The surface covered by the binder was a largely helical patch of an HTH marR-type domain-containing protein from Hyphomicrobiales, with nonpolar and charged side chains along the helices and further charges in neighbouring loops. The binder was a nanobody, numbered here sequentially along its chain, as is the target. All structures were modelled, and every effect on binding was inferred from how a model rated the interface, with nothing measured.

Target sequence: MVRREDTESDRVGDLAAGDFELFRHLPHLLRRAHFEAEALFPLVYGEEVTSRQLALLTAVGQRPGLSQSAVAQQIGIDLNTCSDLVARLVAKKLLRRERSQIDGRTYALHLAPKGGRAFEEGIEKAAAYRESVSRRLTPAEHERLVVLLRRLLGLESSKL

Starting nanobody: QVQLVESGGGLVQAGGSLRLSCAASGYLGNILVMGWFRQAPGKEREGVAAMDYDGDFTLYADSVKGRFTISRDKGKNTVYLQMDSLKPEDTATYYCAAFRISDDDEVKIHWGQGTQVTVSS

Here is the predicted structure of the unmutated complex.
Amino acid sequence: MVRREDTESDRVGDLAAGDFELFRHLPHLLRRAHFEAEALFPLVYGEEVTSRQLALLTAVGQRPGLSQSAVAQQIGIDLNTCSDLVARLVAKKLLRRERSQIDGRTYALHLAPKGGRAFEEGIEKAAAYRESVSRRLTPAEHERLVVLLRRLLGLESSKL
Amino acid sequence: QVQLVESGGGLVQAGGSLRLSCAASGYLGNILVMGWFRQAPGKEREGVAAMDYDGDFTLYADSVKGRFTISRDKGKNTVYLQMDSLKPEDTATYYCAAFRISDDDEVKIHWGQGTQVTVSS
């Protein structure tokens, strides 16, 4: 009897349910960790903004006058999603938009005063949020996980 | 379907204590965290305290650290908020919340009806 290599055991669609351990499957673990981080966000930051909304406000706060397409690219969302997000933030008076003086077909984005407070609060609470996400890890385990995730994502820099 | 029922609110003098209870019932699978939020008139709802459903982690807002304690009854799906050294600034409607991941992998927040806490000077 010839056995296949273990690579087939990593394919969810090809595995029998009794042989598969979902809680040792890296893609599932990454997905679950992401959703837990999202669940913890409002516990630290409240409900005024979502994590995606805060990311957009942060991008604009760090570089006032960014176009919607530039913001979409920076925070990793498609343009239609970004347009909806901008509209919601303008309606909440967290964001202002003006027609671009360089390209009259786009909008330049700026924080409204309320959005500026949300941006500043985001920076102040970042350590508490990070600690809540890593709450079951020691500081050494947290640092190790960060190193491994950076390698996984191709973000590893030179050592030290 | 998760049901959350708060109790224990009321009127108390500054410096006093109250204990809030939140009884959870219905479908309780995949709950990650339970906690308490509060909303004062004219303000946004804010997080007060939270704890892991199946762990030891607790989280407190800075304004309540050292005065409030969140806990859970092991034999019942009940979360408590012990509030000591109450201040007029703690006056708010307090809401219990349960955070879960739904079948479609979205975070769902289930809210109780709220219970009023009023701290007189």
């Amino acid at each position: 009897m010839v056995r296949r290599e273990d690579t087939e055991s990593d394919r969810v669609g090809d595995l029998a349910a009794g042989d598969f351990e979902l809680f040792r499957h890296l893609p599932h673990l990454l997905r679950r960790a992401h959703f837990e981080a999202e669940a913890l966000f409002p516990l630290v930051y409240g409900e005024e903004v979502t994590s995606r909304q805060l990311a957009l406000l942060t991008a604009v706060g760090q570089r006032p006058g960014l176009s919607q397409s530039a913001v979409a690219q920076q925070i990793g969302i498609d343009l239609n999603t970004c347009s909806d997000l901008v509209a919601r933030l303008v309606a909440k008076k967290l964001l202002r938009r003006e027609r671009s003086q360089i390209d009259g077909r786009t909008y330049a984005l700026h924080l409204a005063p309320k959005g500026g407070r949300a941006f500043e609060e985001g920076i102040e609470k970042a350590a508490a949020y990070r600690e809540s996400v890593s709450r079951r890890l020691t500081p050494a385990e947290h640092e190790r996980l960060v190193v491994l995730l950076r390698r996984l994502l191709g973000l590893e820099s030179s050592k030290l | 379907q998760v049901q959350l029922v708060e109790s224990g609110g009321g009127l108390v003098q500054a410096g006093g204590s109250l204990r809030l209870s939140c009884a959870a019932s219905g479908y309780l699978g995949n709950i990650l965290v339970m906690g308490w939020f509060r909303q004062a008139p004219g303000k946004e709802r804010e997080g007060v305290a939270a704890m892991d459903y199946d762990g030891d982690f607790t989280l407190y807002a800075d304004s309540v650290k050292g005065r409030f304690t969140i806990s859970r009854d092991k034999g019942k799906n009940t979360v408590y908020l012990q509030m000591d050294s109450l201040k007029p600034e703690d006056t708010a409607t307090y809401y219990c919340a349960a955070f879960r991941i739904s079948d479609d992998d979205e975070v769902k927040i289930h809210w109780g009806q709220g219970t009023q806490v009023t701290v007189s000077s």

Each variant was built on the best design so far, the incumbent, and compared with it. The starting nanobody could not be placed reliably on the target, so its residues had no assignable partners.

The first variant combined A50L and F57M in CDR2. Predicted binding was weaker. Enlarging one nonpolar side chain and making another flexible left the placement uncertain, and no contacts could explain the result.

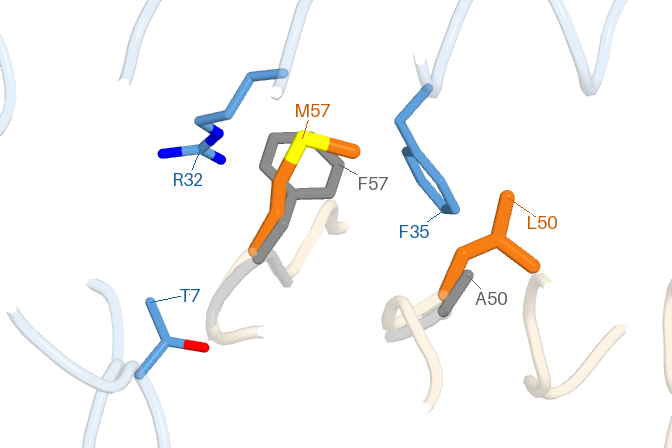
Binder substitutions A50L and F57M near target T7, R32 and F35, with the old binder overlaid on the new pose (old side chains gray, new ones orange, target residues blue). These views use one predicted model apiece and draw its polar contacts as dashes; a bond that most other predictions lack is treated as absent in the text.

F99N and V107A removed nonpolar bulk from CDR3 of the starting design. This variant scored below the incumbent and also lacked a dependable pose. A loss of surface available for burial was a possible, unconfirmed cause.

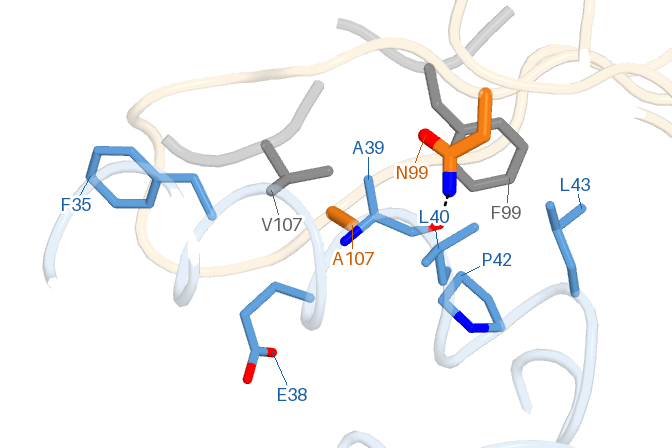
Binder F99N and V107A with target F35, E38, A39, L40, P42 and L43.

V33D placed a charge in CDR1, while V107I added a carbon in CDR3. Together they reduced predicted binding, and the binding site remained undefined.

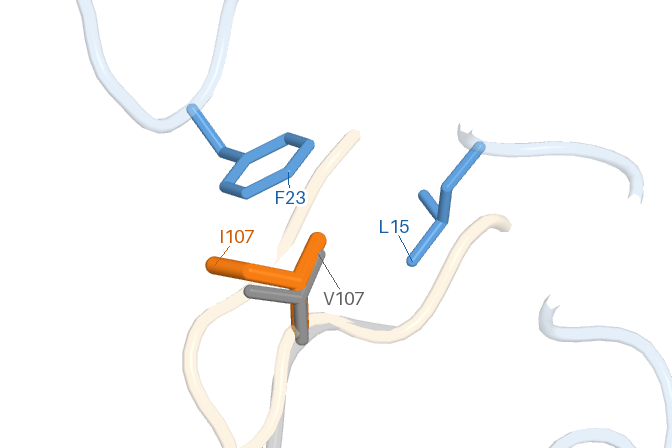
Binder V107I near target L15 and F23, with the old binder overlaid on the new pose.

In CDR2, D52E lengthened an acidic side chain and F57L exchanged a ring for an aliphatic group. The pair scored below the starting design, again without a trustworthy pose to interpret.

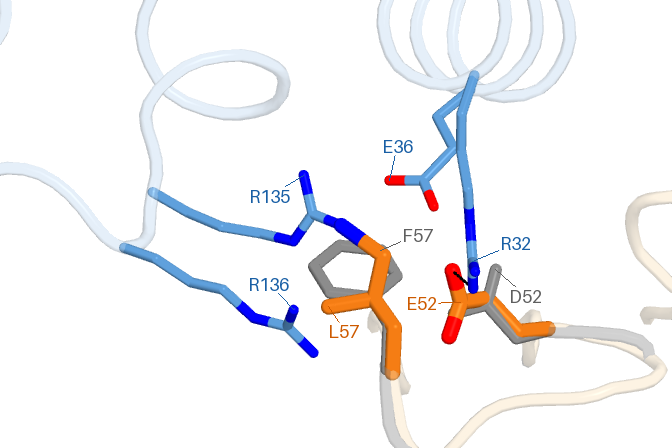
Binder D52E and F57L near target R32, E36, R135 and R136, with the old binder overlaid on the new pose.

V33A, made alone, trimmed the CDR1 valine to a methyl group. Predicted binding was weaker. Although the placement stayed unresolved, this hinted that the position benefited from some nonpolar bulk.

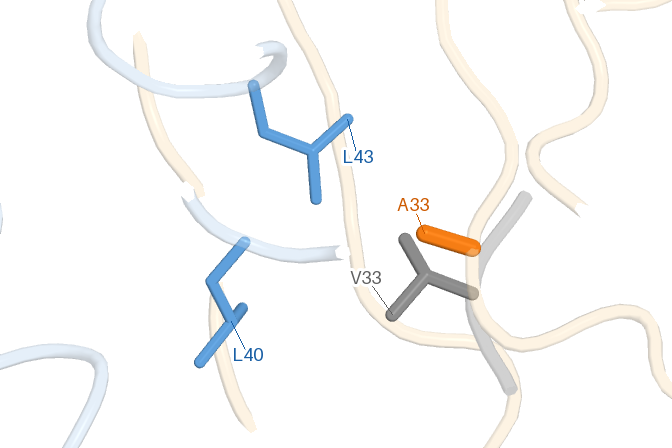
Binder V33A with target L40 and L43.

D52E was then paired with F99G, which removed a CDR3 side chain entirely. The variant scored below the incumbent and settled into no reliable orientation, leaving the cause unknown.

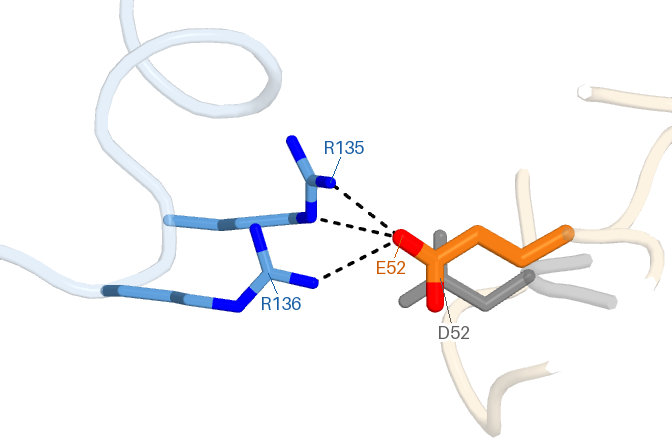
Binder D52E with target R135 and R136.

V33L in CDR1 and L59W in CDR2 enlarged two nonpolar residues, neither of which yet had known partners. Predicted binding was much stronger, and this variant became the incumbent. It adopted a defined pose, with L33 against target A39 and L40, and W59 against target L43 and V44. These residues span successive helical turns and form a nonpolar strip, which the larger side chains probably covered more fully. The gain could not be divided between the two substitutions.

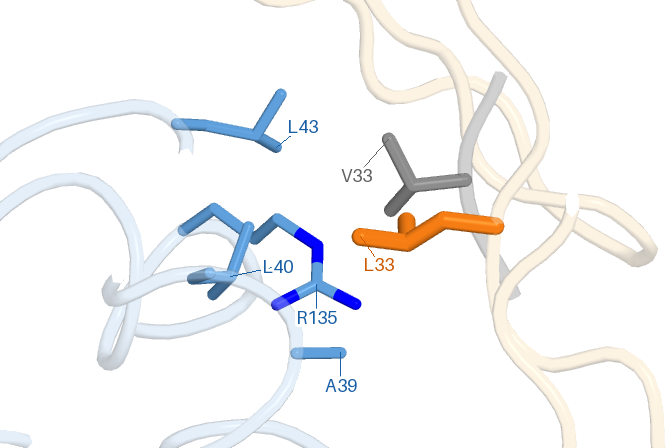
Binder V33L with target A39, L40, L43 and R135.

D52E and D105W altered two aspartates of the new incumbent. D52 formed salt bridges with target R135 and R136, while D105, in CDR3, paired with target R31 and lay against F35. Predicted binding was reduced. E52 retained both bridges, whereas W105 touched R31 and F35 but could offer no countercharge. Target L40 also shifted its contact from binder L33 to F57. The lost charge pair was a plausible cause, although the longer glutamate may have contributed.

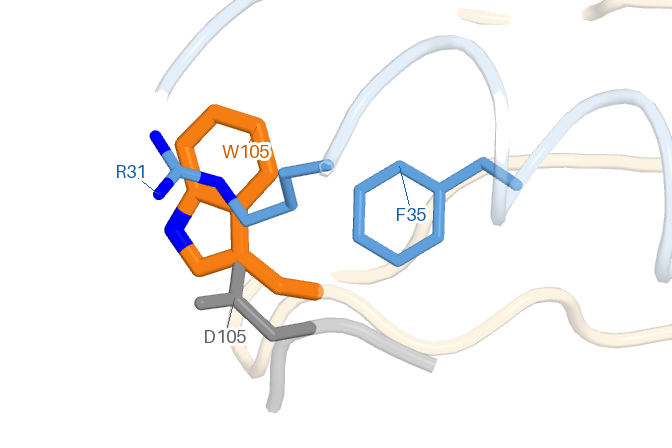
Binder D105W with target R31 and F35.

Another variant joined the reversion W59L to F99I. The tryptophan had covered target L43 and V44, and the phenylalanine target A39, P42 and L43. It scored below the incumbent. L59 only grazed its two partners, I99 kept A39 and L43 without P42, and binder V107 lost target F35. Thinner coverage of the nonpolar strip was the likely explanation, with either substitution potentially responsible.

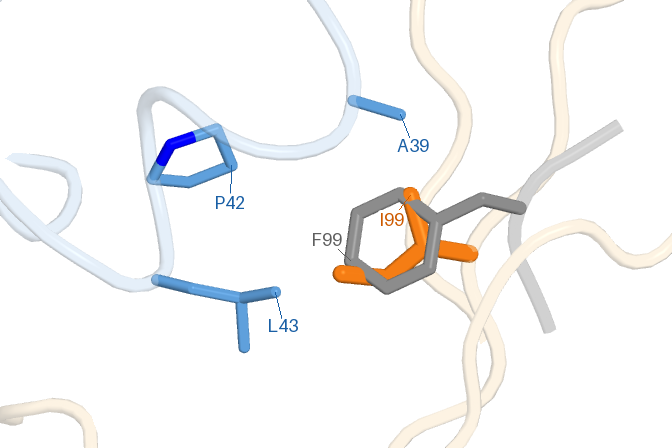
Binder F99I with target A39, P42 and L43.

W59L was also combined with L33I, altering the residues that met target L43 and V44, and target A39 and L40, respectively. Predicted binding was weaker. I33, which branches closer to the backbone, touched L40 and L43 instead, and L59 reached only L43. Both reversions were consistent with a need for tryptophan's broad ring, but neither tested it alone.

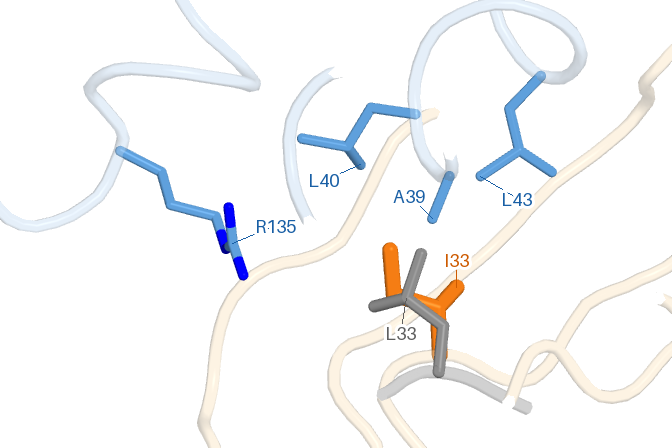
Binder L33I with target A39, L40, L43 and R135.

F57Y added a hydroxyl to a ring that rested against target S132 and R135. Predicted binding was essentially unchanged, and the incumbent was retained. Y57 kept the contact with R135 but not S132. Either ring can lie along an arginine side chain, and the hydroxyl apparently added little.

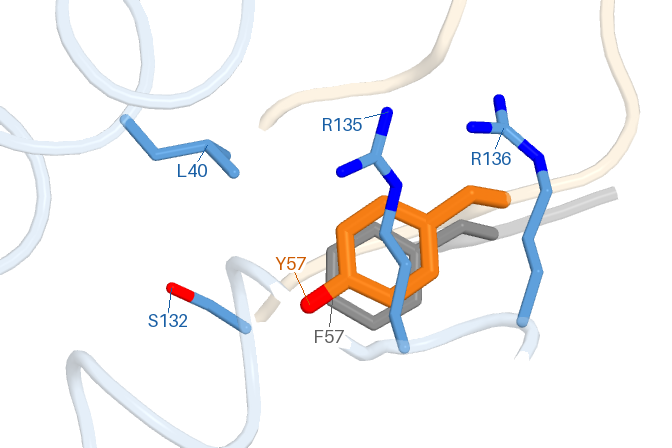
Binder F57Y with target L40, S132, R135 and R136.

L32N and L33F changed adjacent CDR1 leucines, the first touching target F35 and the second target A39 and L40. The variant scored below the incumbent. N32 made no persistent contact, and F33 met F35 and A39. Binder W59 gained target L40 and a hydrogen bond to S132, but binder D105 lost F35 and V107 lost A39. A polar residue beside a bulkier one seemed to have rearranged the nonpolar core at a net cost.

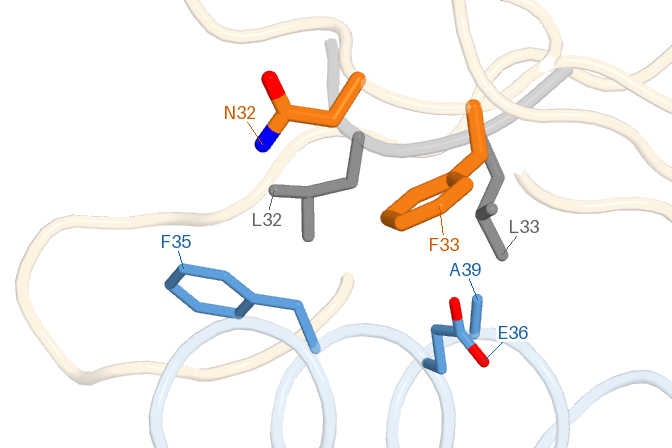
Binder L32N and L33F near target F35, E36 and A39, with the old binder overlaid on the new pose.

F99M alone replaced the CDR3 ring that contacted target A39, P42 and L43. Predicted binding improved, and the substitution was carried forward. M99 kept A39 and L43 but gave up P42, while binder L32 gained target A39. The flexible, unbranched methionine may have let neighbouring residues settle closer to the helix. Isoleucine had touched the same two residues in a lower-scoring variant, albeit alongside W59L, so the identity of the partners did not itself explain the gain.

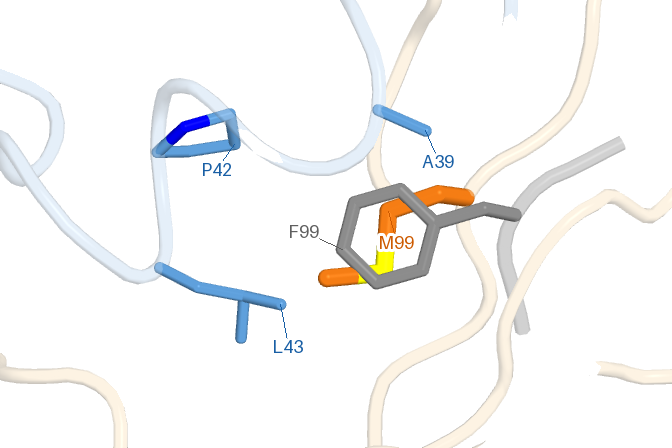
Binder F99M with target A39, P42 and L43.

L32F put an aromatic ring in place of the leucine now lying against target F35 and A39. Predicted binding was far weaker. F32 met target E36 and A39, leaving F35, and its neighbour L33 lost both A39 and L40. Binder E44 also came against target E48, a residue of like charge. The ring was probably too bulky for this site and displaced CDR1 from the nonpolar strip.

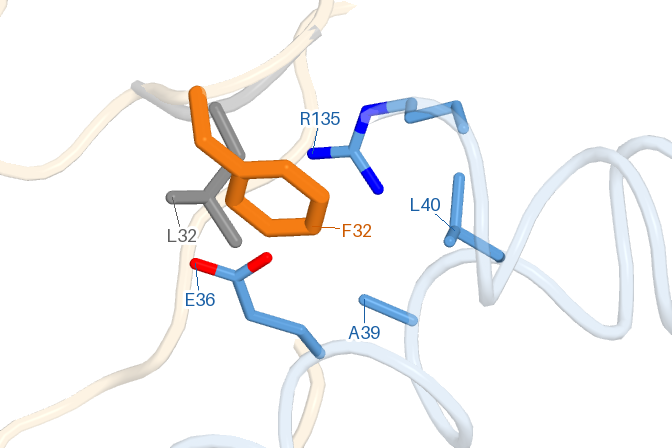
Binder L32F near target E36, A39, L40 and R135, with the old binder overlaid on the new pose.

F57Y was revisited together with I101V in CDR3. In this incumbent, F57 touched only target R135, and I101 touched target F35. The variant scored above the incumbent and replaced it. Y57 reached both S132 and R135, while the smaller V101 preserved the F35 contact. The earlier neutrality of F57Y suggested that valine helped, perhaps by easing crowding, but that test had preceded F99M, so the credit remained uncertain.

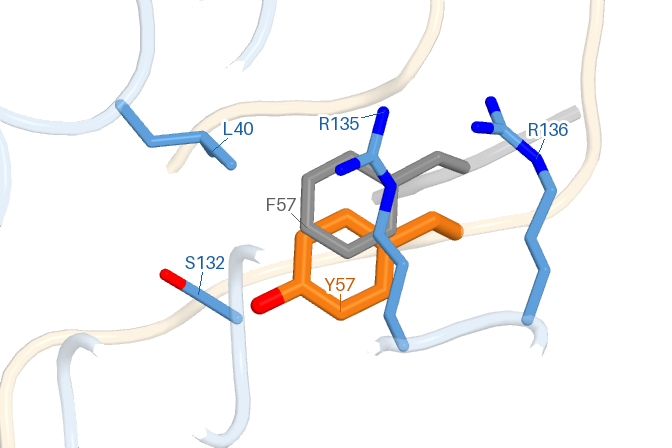
Binder F57Y with target L40, S132, R135 and R136.

Y27R and L32W modified CDR1, where Y27 had no lasting target partner and L32 contacted target F35 and A39. Predicted binding was sharply reduced. R27 likewise stayed uninvolved, W32 met target R32 and F35 without A39, and binder V107 lost F35. An effect of the added charge could not be excluded, but the result resembled that of L32F and suggested a poor fit for large rings.

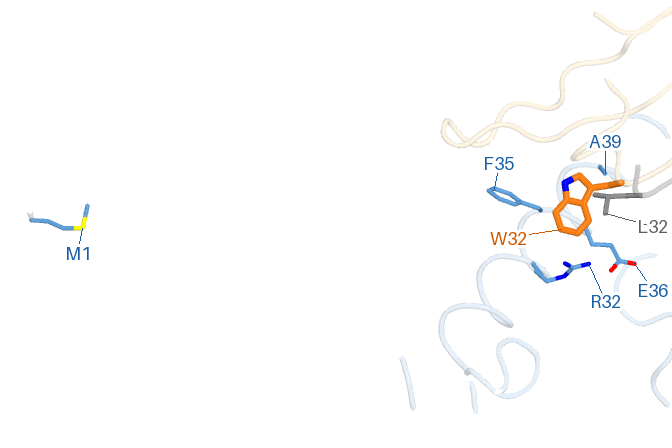
Binder L32W with target M1, R32, F35, E36 and A39.

The best design overall therefore carried V33L, F57Y, L59W, F99M and I101V. It scored far above the starting nanobody, although its interface was predicted with only moderate confidence.

Final nanobody: QVQLVESGGGLVQAGGSLRLSCAASGYLGNILLMGWFRQAPGKEREGVAAMDYDGDYTWYADSVKGRFTISRDKGKNTVYLQMDSLKPEDTATYYCAAMRVSDDDEVKIHWGQGTQVTVSS

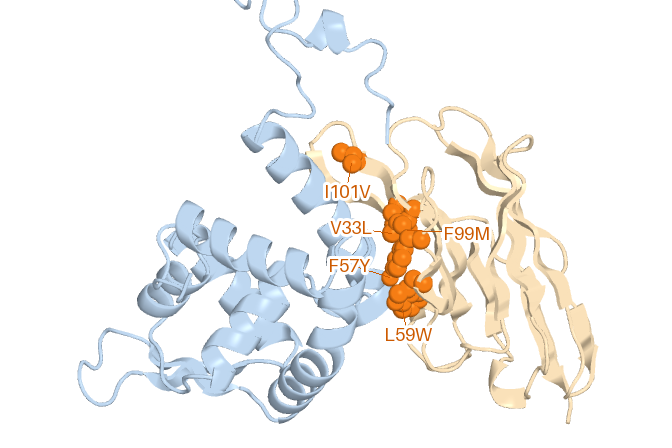
The final complex, with the target pale blue, the binder pale orange and side chains that differ from the start shown as orange spheres.

The predictions favored close nonpolar coverage of the target helix bearing F35, A39, L40, P42, L43 and V44. On the binder, this meant leucines at 32 and 33, tryptophan at 59, flexible methionine at 99 and valines at 101 and 107, supported by F37, A50 and I109. Around this core, the modelled interface matched charges: binder D52 with target R135 and R136, D105 with target R31, and R45 with target E47. An aromatic residue at binder position 57 lay along target R135, while the closeness of binder E44 to target E48 remained an untested liability.

The clearest thing to avoid was an aromatic ring at binder position 32. Less certainly, because they came in combinations, the predictions also disfavored asparagine at 32, isoleucine or phenylalanine at 33, leucine at 59, glutamate at 52 and loss of the charge at 105. Overall, they favored side chains sized to fit the helix without displacing their neighbours, flanked by acids facing the target's arginines.